# Tuning a minibinder against a HicB-like antitoxin

The starting design is a helical minibinder of 76 residues. Its target is a HicB-like antitoxin from a bacterial toxin-antitoxin system.

Target sequence: MIAVYPVILTCTHDDKDTYLIEIPDLNGMTEGHGLADAIHMARDYIGCYCYDKENADIPASSSINDIDVSKGMFYEDGVSDITLVDVDIDSYRKKMENRSVRRNVSIPFWLNEAAEEHHINVSKVLQEALKQKLNMA

Starting binder: MRELVEAKAKELAPYFDGMNASAFLDEMFEMREENGLASDDPEENFAFKDLAAEVHREEVLLLHARHRARRRGEPQ

Predicted structure:
């Protein structure tokens, strides 16, 4: 799936060539230094927002013609323009599969304290336990 | 939880320059795990991601307001 969103880019003309970035459909904001970096940061934001959602839950994009650049949150900070940014969400999901995935779990306080005292790599233990459980067919 | 996210965002603020969205979220989830508040409830994890994004937006706007005030004092 390829997601496409309108993105408002505001060139601040500062000494770092800062672009302030707004992604209205995602209530997103980021920044970059130089135009190429700004586009990269916008793509990362969209990918990070979308990769863990089902395709049906990914927000619909607005038409670029329905976005009023003058109402953007950074309009007073420089010269604002609007562009379209695309992201291949399936490629982004594959990239995330090759990373360590954070899983938030709760464990009893006494167990956490004991693990810390013994310098146990909790992430490694969890992975080993899950692999064992999955292979107990 | 919001107080921890706000404190961490202020700690990360000097490094926001060059920090992308995925790196910011990684730091936030790591902070939550280090404080023993990790959760296996998907709804809590989505809410945490949304809170982290909201606080990030607030900190960026605050830093930008400071930069805007400085620019008003330095005509070029």
């Amino acid at each position: 799936m390829i997601a496409v969103y309108p993105v408002i880019l505001t060139c601040t003309h500062d000494d770092k060539d800062t672009y302030l970035i707004e992604i209205p459909d995602l209530n997103g904001m980021t920044e970059g230094h130089g135009l190429a970096d700004a586009i990269h940061m916008a793509r990362d934001y969209i990918g990070c927002y979308c990769y863990d959602k089902e395709n049906a839950d990914i927000p619909a994009s607005s038409s670029i013609n329905d976005i009023d650049v003058s109402k953007g949150m950074f309009y007073e900070d420089g010269v604002s323009d609007i562009t379209l940014v695309d992201v291949d969400i399936d490629s982004y999901r594959k990239k995330m599969e090759n990373r360590s995935v954070r899983r938030n779990v709760s464990i009893p306080f006494w167990l956490n304290e004991a693990a810390e005292e013994h310098h146990i790599n909790v992430s490694k233990v969890l992975q080993e336990a899950l692999k064992q459980k999955l292979n107990m067919a | 939880m919001r107080e921890l996210v706000e404190a961490k965002a202020k700690e990360l603020a000097p490094y926001f320059d060059g920090m992308n969205a995925s790196a910011f979220l990684d730091e936030m989830f790591e902070m939550r795990e280090e404080n023993g508040l990790a959760s296996d409830d998907p709804e809590e994890n989505f809410a945490f991601k949304d809170l982290a994004a909201e606080v990030h937006r607030e900190e960026v706007l605050l830093l930008h307001a400071r930069h805007r005030a400085r620019r008003r004092g330095e005509p070029q």

The binder meets the target with a loop and two helices. In the loop, D17 pairs with target K16. Helix 2 begins with A21 and S22 hydrogen-bonded to target D44, then runs past target R99 and R102. Helix 3 stretches from target D52, across M29, to L20, F74 and D77.

All the structures and outcomes here are computed, and none comes from an experiment. Each step changes the baseline, meaning the best design so far, and only improvements carry forward.

## Step 1: N20H

Binder N20 sits in the loop, against target M41 and D44. Does histidine here make a better binder?

Result: No, it's predicted to be no different. Histidine keeps both neighbors and reaches target H40, which apparently adds little.

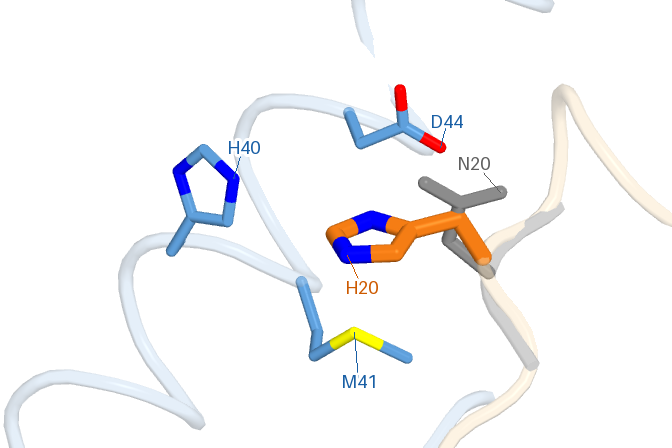
N20H beside target H40, M41 and D44, with the old side chain gray, the new one orange and target residues blue. The close-ups each come from a single predicted structure, whose polar contacts are dashed; the text goes by what most predictions agree on, which may be fewer bonds.

## Step 2: F29L

F29, on binder helix 2, has no consistent partner on the target. Is leucine positive, negative or null for affinity?

Result: Most likely null, by prediction. Leucine only grazes target R99, and there was probably little to lose by removing the ring.

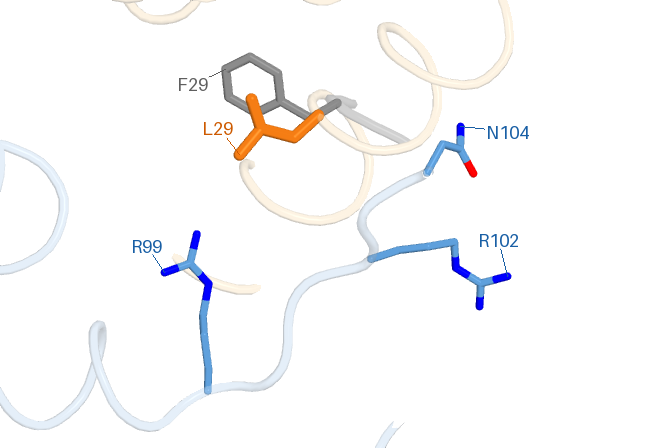
F29L near target R99, R102 and N104.

## Step 3: E30Y

Next along helix 2, E30 forms a salt bridge with target R102. Does tyrosine bring stronger binding?

Result: No, predicted binding matches the baseline. The ring rests against R102, while binder E27 and E33 gain salt bridges to target R102 and R103. These nearby acids may make up for the lost charge.

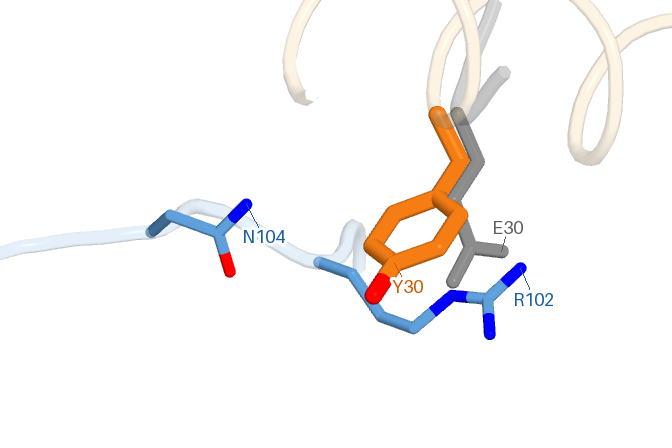
E30Y with target R102 and N104.

## Step 4: A53M

A53, on binder helix 3, makes no lasting contact with the target. Does methionine make this a better binder?

Result: Yes, a far better one in the prediction, and A53M joins the baseline. Methionine reaches target Y45, C48 and Y49, and binder R57 gains a hydrogen bond to the backbone of target N27. The long, flexible side chain likely fills a hydrophobic space that alanine leaves empty.

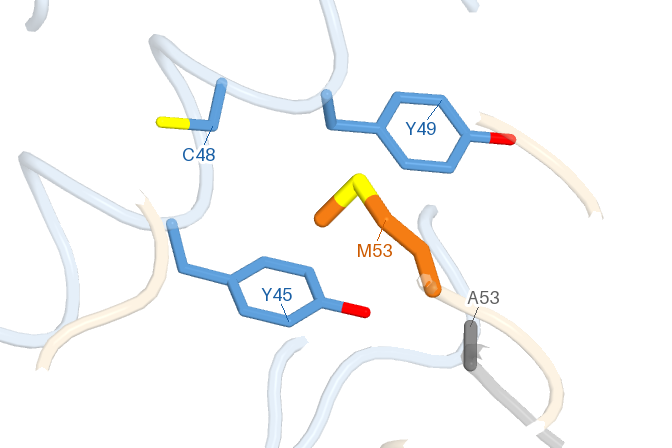
A53M with target Y45, C48 and Y49.

## Step 5: K49A

On helix 3, K49 hydrogen-bonds to the backbone of target C48 and Y49, lies against Y51 and pairs with D52. How does alanine rate for affinity: positive, negative or null?

Result: Null is the expected effect. Alanine retains only the Y51 contact. Lysine's bonds may be offset by the cost of shedding water and of sitting near the positive target K53.

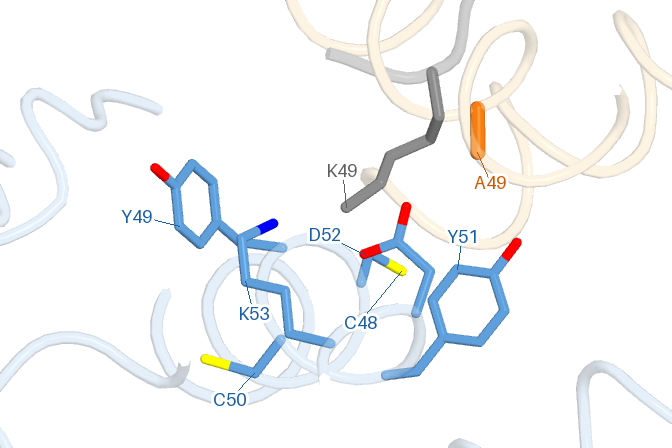
K49A beside the target stretch from C48 to K53.

## Step 6: A21W and M53K

Binder A21 and M53 both lie against target Y45 and C48. The A21 backbone also bonds to target D44, and M53 touches target Y49. Do tryptophan and lysine strengthen binding?

Result: No, predicted binding weakens sharply. The binder can no longer be placed with confidence, so its contacts are unknown. Tryptophan may crowd a tight spot and lysine may bury a charge, but their effects can't be separated.

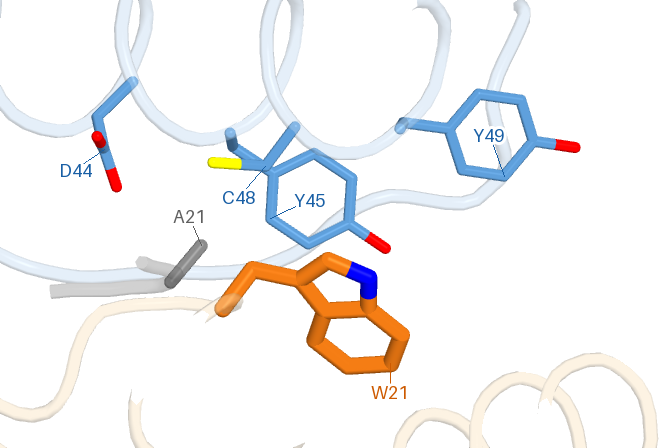
A21W with target D44, Y45, C48 and Y49.

## Step 7: E33L and E34D

Late in helix 2, E33 touches target R102 and bonds to the backbone of R103, while binder E34 forms a salt bridge with R102. Do leucine and aspartate improve the binder?

Result: No, it's computed to be about the same. L33 leans on target R103, and D34 just brushes target N104. The lost polar contacts may be exposed to water, which would limit their value.

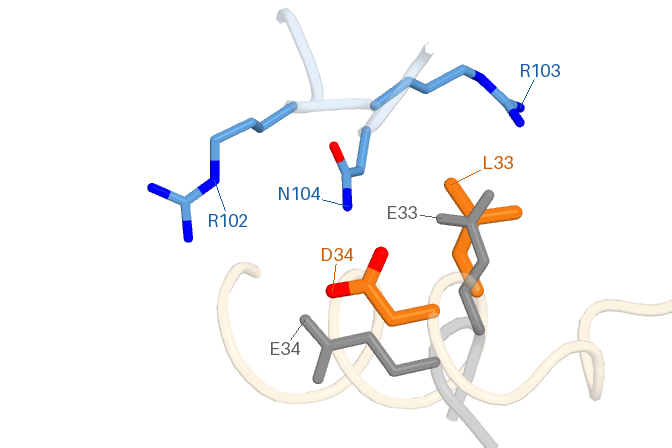
E33L and E34D near target R102, R103 and N104.

## Step 8: H64A

H64, on helix 3, sits against target L20, F74 and D77 and hydrogen-bonds to that aspartate. Is alanine positive, negative or null for affinity?

Result: Strongly positive, the prediction says, and H64A is carried forward. Alanine keeps L20 and F74 and gives up D77. Elsewhere, the backbone of binder G18 bonds to target E31, and binder H56 meets target T30 and Y45. A smaller nonpolar residue plausibly lets the helix settle closer, which can be worth more than a hydrogen bond.

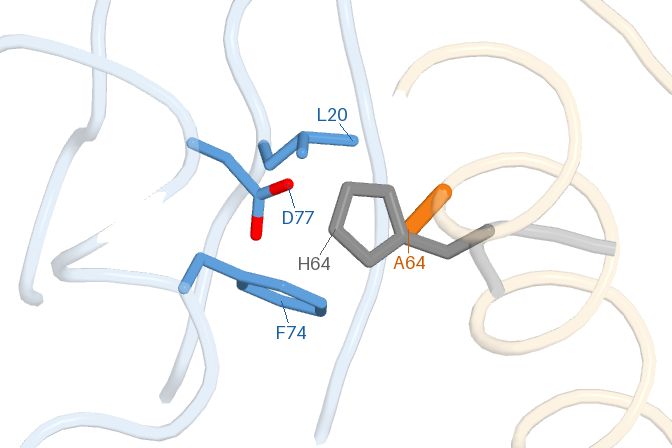
H64A with target L20, F74 and D77.

## Step 9: L63I and R68E

On the same helix, L63 touches target E31, and R68 forms a salt bridge with target D77. Do isoleucine and glutamate bring tighter binding?

Result: No, modelled binding weakens. I63 still touches E31, but E68 hardly reaches D77, and binder M53 loses target C48 and Y49. Placing an acid opposite an acid is the likelier problem, though neither change is tested alone.

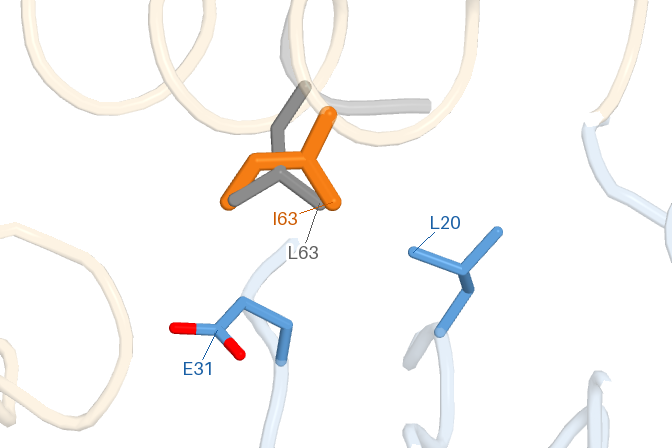
L63I beside target L20 and E31.

## Step 10: D17K

In the binder loop, D17 pairs with target K16 and hydrogen-bonds to H33, but also lies near the target's acidic E31. Does lysine make a better binder?

Result: No, a worse one by prediction. Lysine merely rests against H33. Reversing the charge probably turns attraction to K16 into repulsion, and no salt bridge to E31 forms in return.

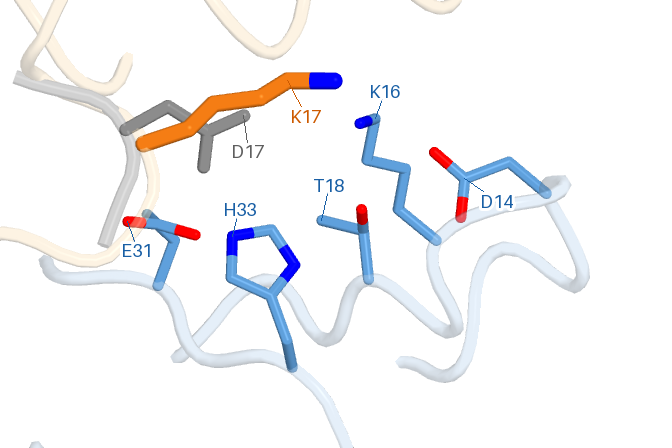
D17K among target K16, E31 and H33.

## Step 11: R57K

R57, on helix 3, hydrogen-bonds to both the backbone and side chain of target N27 and lies across M29. Is lysine positive, negative or null for affinity?

Result: Probably null, as modelled. Lysine keeps the backbone bond and the M29 contact, so it seems to do much the same job.

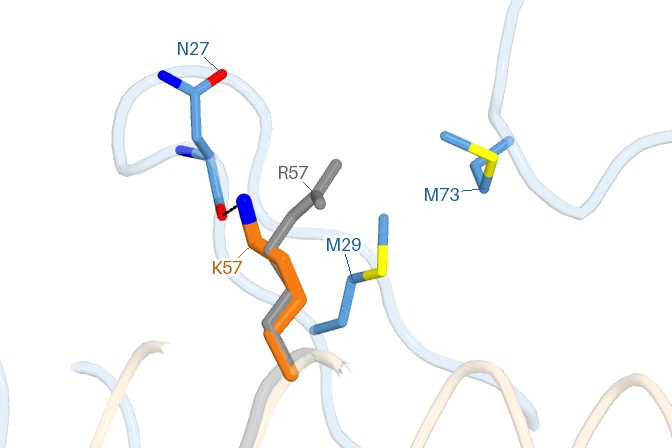
R57K with target N27, M29 and M73.

## Step 12: F46R and H56Y

Also on helix 3, F46 touches target D52, while H56 touches target T30 and Y45. Do arginine and tyrosine bring stronger binding than the baseline?

Result: Yes, stronger binding is predicted, and both changes are kept. Y56 holds the same neighbors and adds a hydrogen bond to T30. R46 stays against D52, and binder D50 gains a salt bridge to target K53. Tyrosine's hydroxyl and a positive charge near D52 could each help, so the credit belongs to the pair.

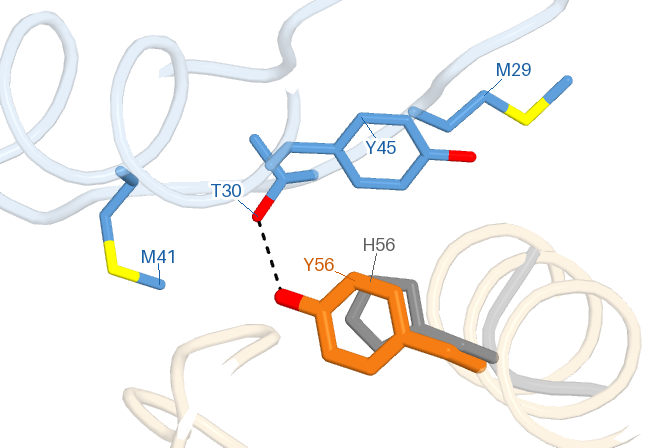
H56Y with target M29, T30, M41 and Y45.

## Step 13: D17P and N45Y

Binder D17 still engages target K16 and H33, while N45 on helix 3 has no regular partner. Do proline and tyrosine make the binder better?

Result: No, it's predicted to be worse. Y45 stacks up contacts with target Y51, including a hydrogen bond, but P17 only skims target E31 and H33. The salt bridge from binder D50 to target K53 also disappears. Proline may distort the loop, although either change could be responsible.

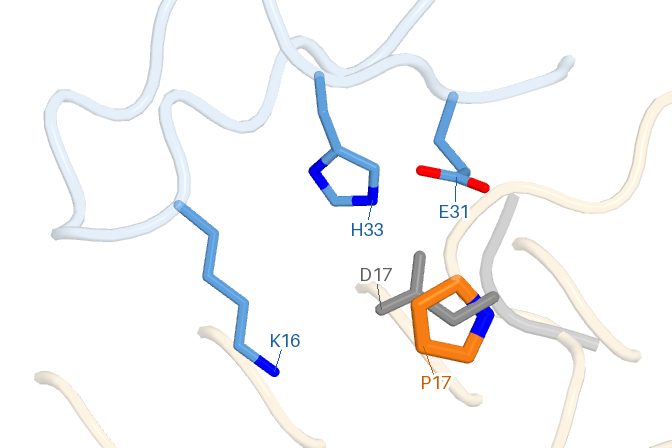
D17P near target K16, E31 and H33.

## Step 14: E33Q

Back on helix 2, E33 rests against target R102. How does glutamine, its neutral counterpart, rate for affinity?

Result: Most likely null in the prediction. Q33 makes only glancing contact with target V101. As in step 7, the acid looks dispensable.

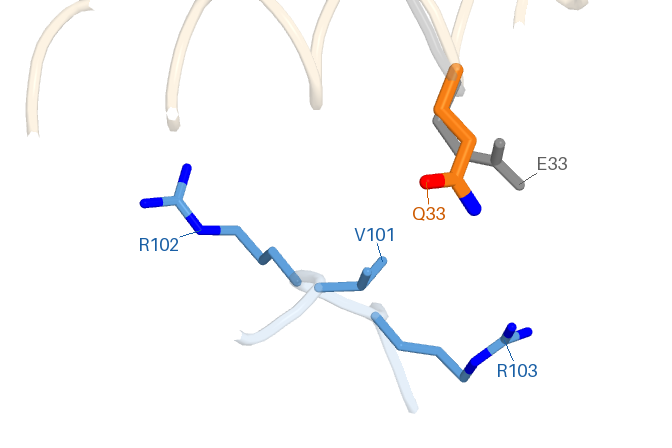
E33Q near target V101, R102 and R103.

## Step 15: L63F and A64V

On helix 3, L63 touches target E31, and A64 faces target L20 and F74. Do the larger phenylalanine and valine strengthen binding?

Result: No, computed binding stays level with the baseline. F63 spreads over target T18, L20 and E31, while V64 keeps alanine's partners. Position 64 seems to have room for a modest nonpolar side chain, at least alongside F63.

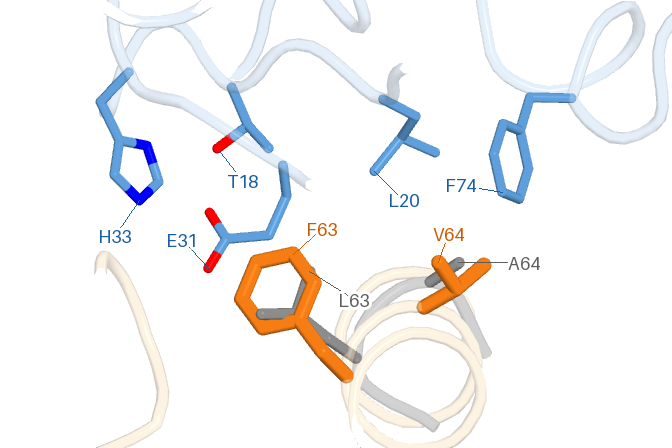
L63F and A64V with target T18, L20, E31 and F74.

## Step 16: N20W

Loop residue N20 still lies against target M41 and D44. Does tryptophan make a better binder?

Result: No, the prediction is essentially unchanged. The large ring touches the same residues. Together with N20H, this suggests an open position where extra bulk finds little to fill.

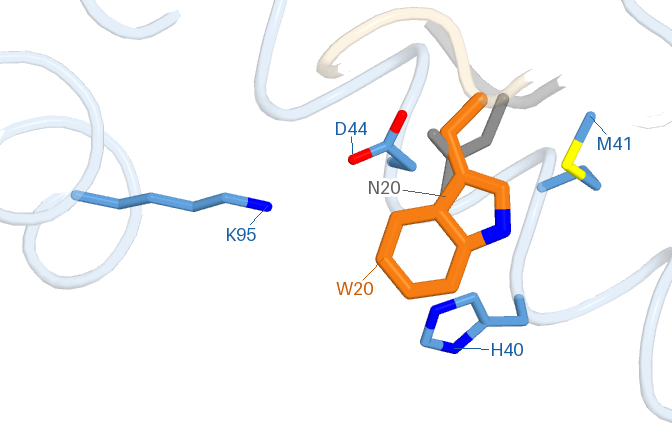
N20W beside target H40, M41, D44 and K95.

## Step 17: A21Y and S22H

At the start of helix 2, A21 nestles against target Y45 and C48. Both binder residues bond to target D44 through their backbones, and S22 also uses its hydroxyl. Are tyrosine and histidine positive, negative or null for affinity?

Result: Strongly negative, as predicted. The backbone bonds survive, Y21 keeps alanine's neighbors, and H22 reaches target C48, K95 and M96. However, serine's side-chain bond is gone, and binder M53 loses C48. Crowding is a plausible cause, as in step 6, but neither change is isolated.

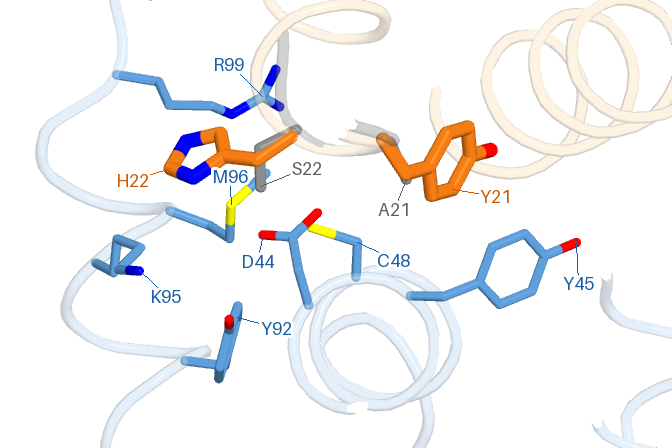
A21Y and S22H with target D44, Y45, C48, K95 and M96.

## Step 18: D17Q and R57V

Binder D17 bonds to target K16 and H33. Binder R57 bonds to the backbone of target N27 and covers M29. Do glutamine and valine bring stronger binding?

Result: No, binding is expected to match the baseline. Q17 touches K16 and H33, and V57 sits against target G28, M29 and Y45. Neither charge appears essential, though a gain at one position could hide a loss at the other.

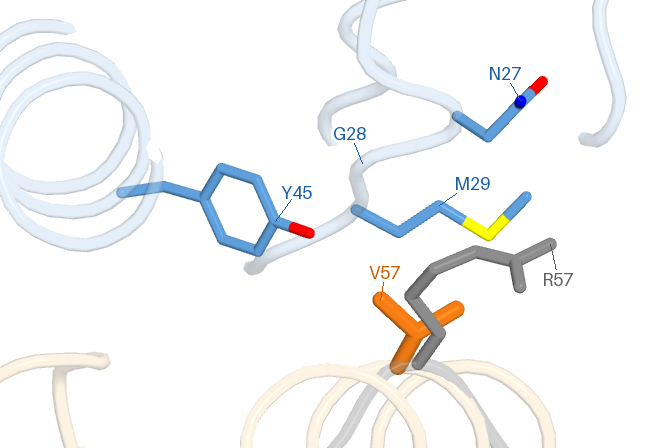
R57V with target N27, G28, M29 and Y45.

## Step 19: L61D

L61, on helix 3, touches the hydrophobic target residues M29, M73 and F74. Does aspartate improve the binder?

Result: No, it's modelled as no different. D61 keeps only M29, while binder R68 gains packing against target D77. Trading hydrophobic contact for a charge often carries a cost, and the contacts don't explain why none appears here.

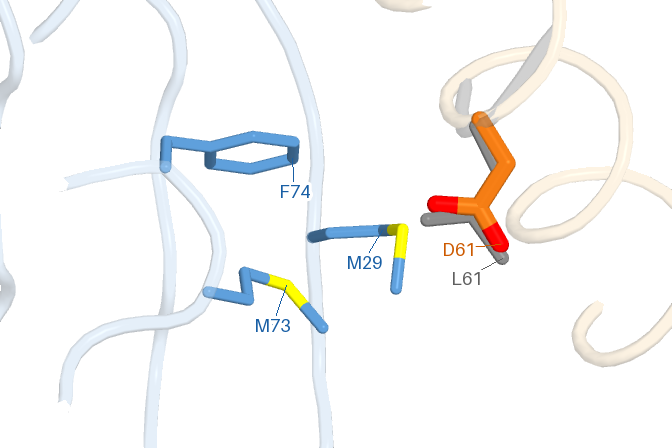
L61D beside target M29, M73 and F74.

## The best design: F46R, A53M, H56Y and H64A

The baseline set in step 12 is the best overall. It is predicted to bind far better than the start, and its interface is modelled with confidence.

Final binder: MRELVEAKAKELAPYFDGMNASAFLDEMFEMREENGLASDDPEENRAFKDLAMEVYREEVLLLAARHRARRRGEPQ

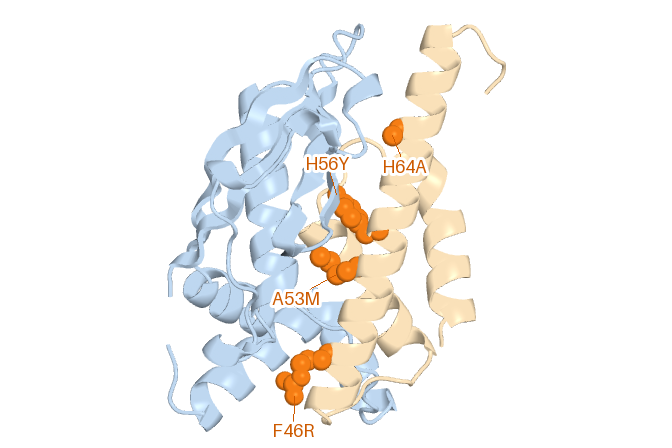
The final complex, with the target pale blue, the binder pale orange and the changed side chains R46, M53, Y56 and A64 as orange spheres.

## What this target wants

Above all, the predictions favor side chains sized to their surroundings along helix 3. Binder position 53 does well with a long hydrophobic residue that reaches target Y45, C48 and Y49. Position 64 prefers a small nonpolar one against target L20 and F74. Arginine at 46 and tyrosine at 56, facing target D52 and T30 respectively, are favored as a pair.

They also favor keeping binder A21 and S22 small where helix 2 meets target D44. At position 17, aspartate suits target K16 and H33, and glutamine is tolerated alongside R57V, but lysine is best avoided. Bulk at 21 and 22, lysine at 53, proline at 17 and an acid at 68 opposite target D77 all deserve caution, although each appears only in a paired change.

Binder positions 20, 29, 30, 33, 34, 49, 57 and 61 accept the changes tried with little predicted effect. Several of them make convincing-looking contacts, so a contact alone is a poor guide to what a residue contributes.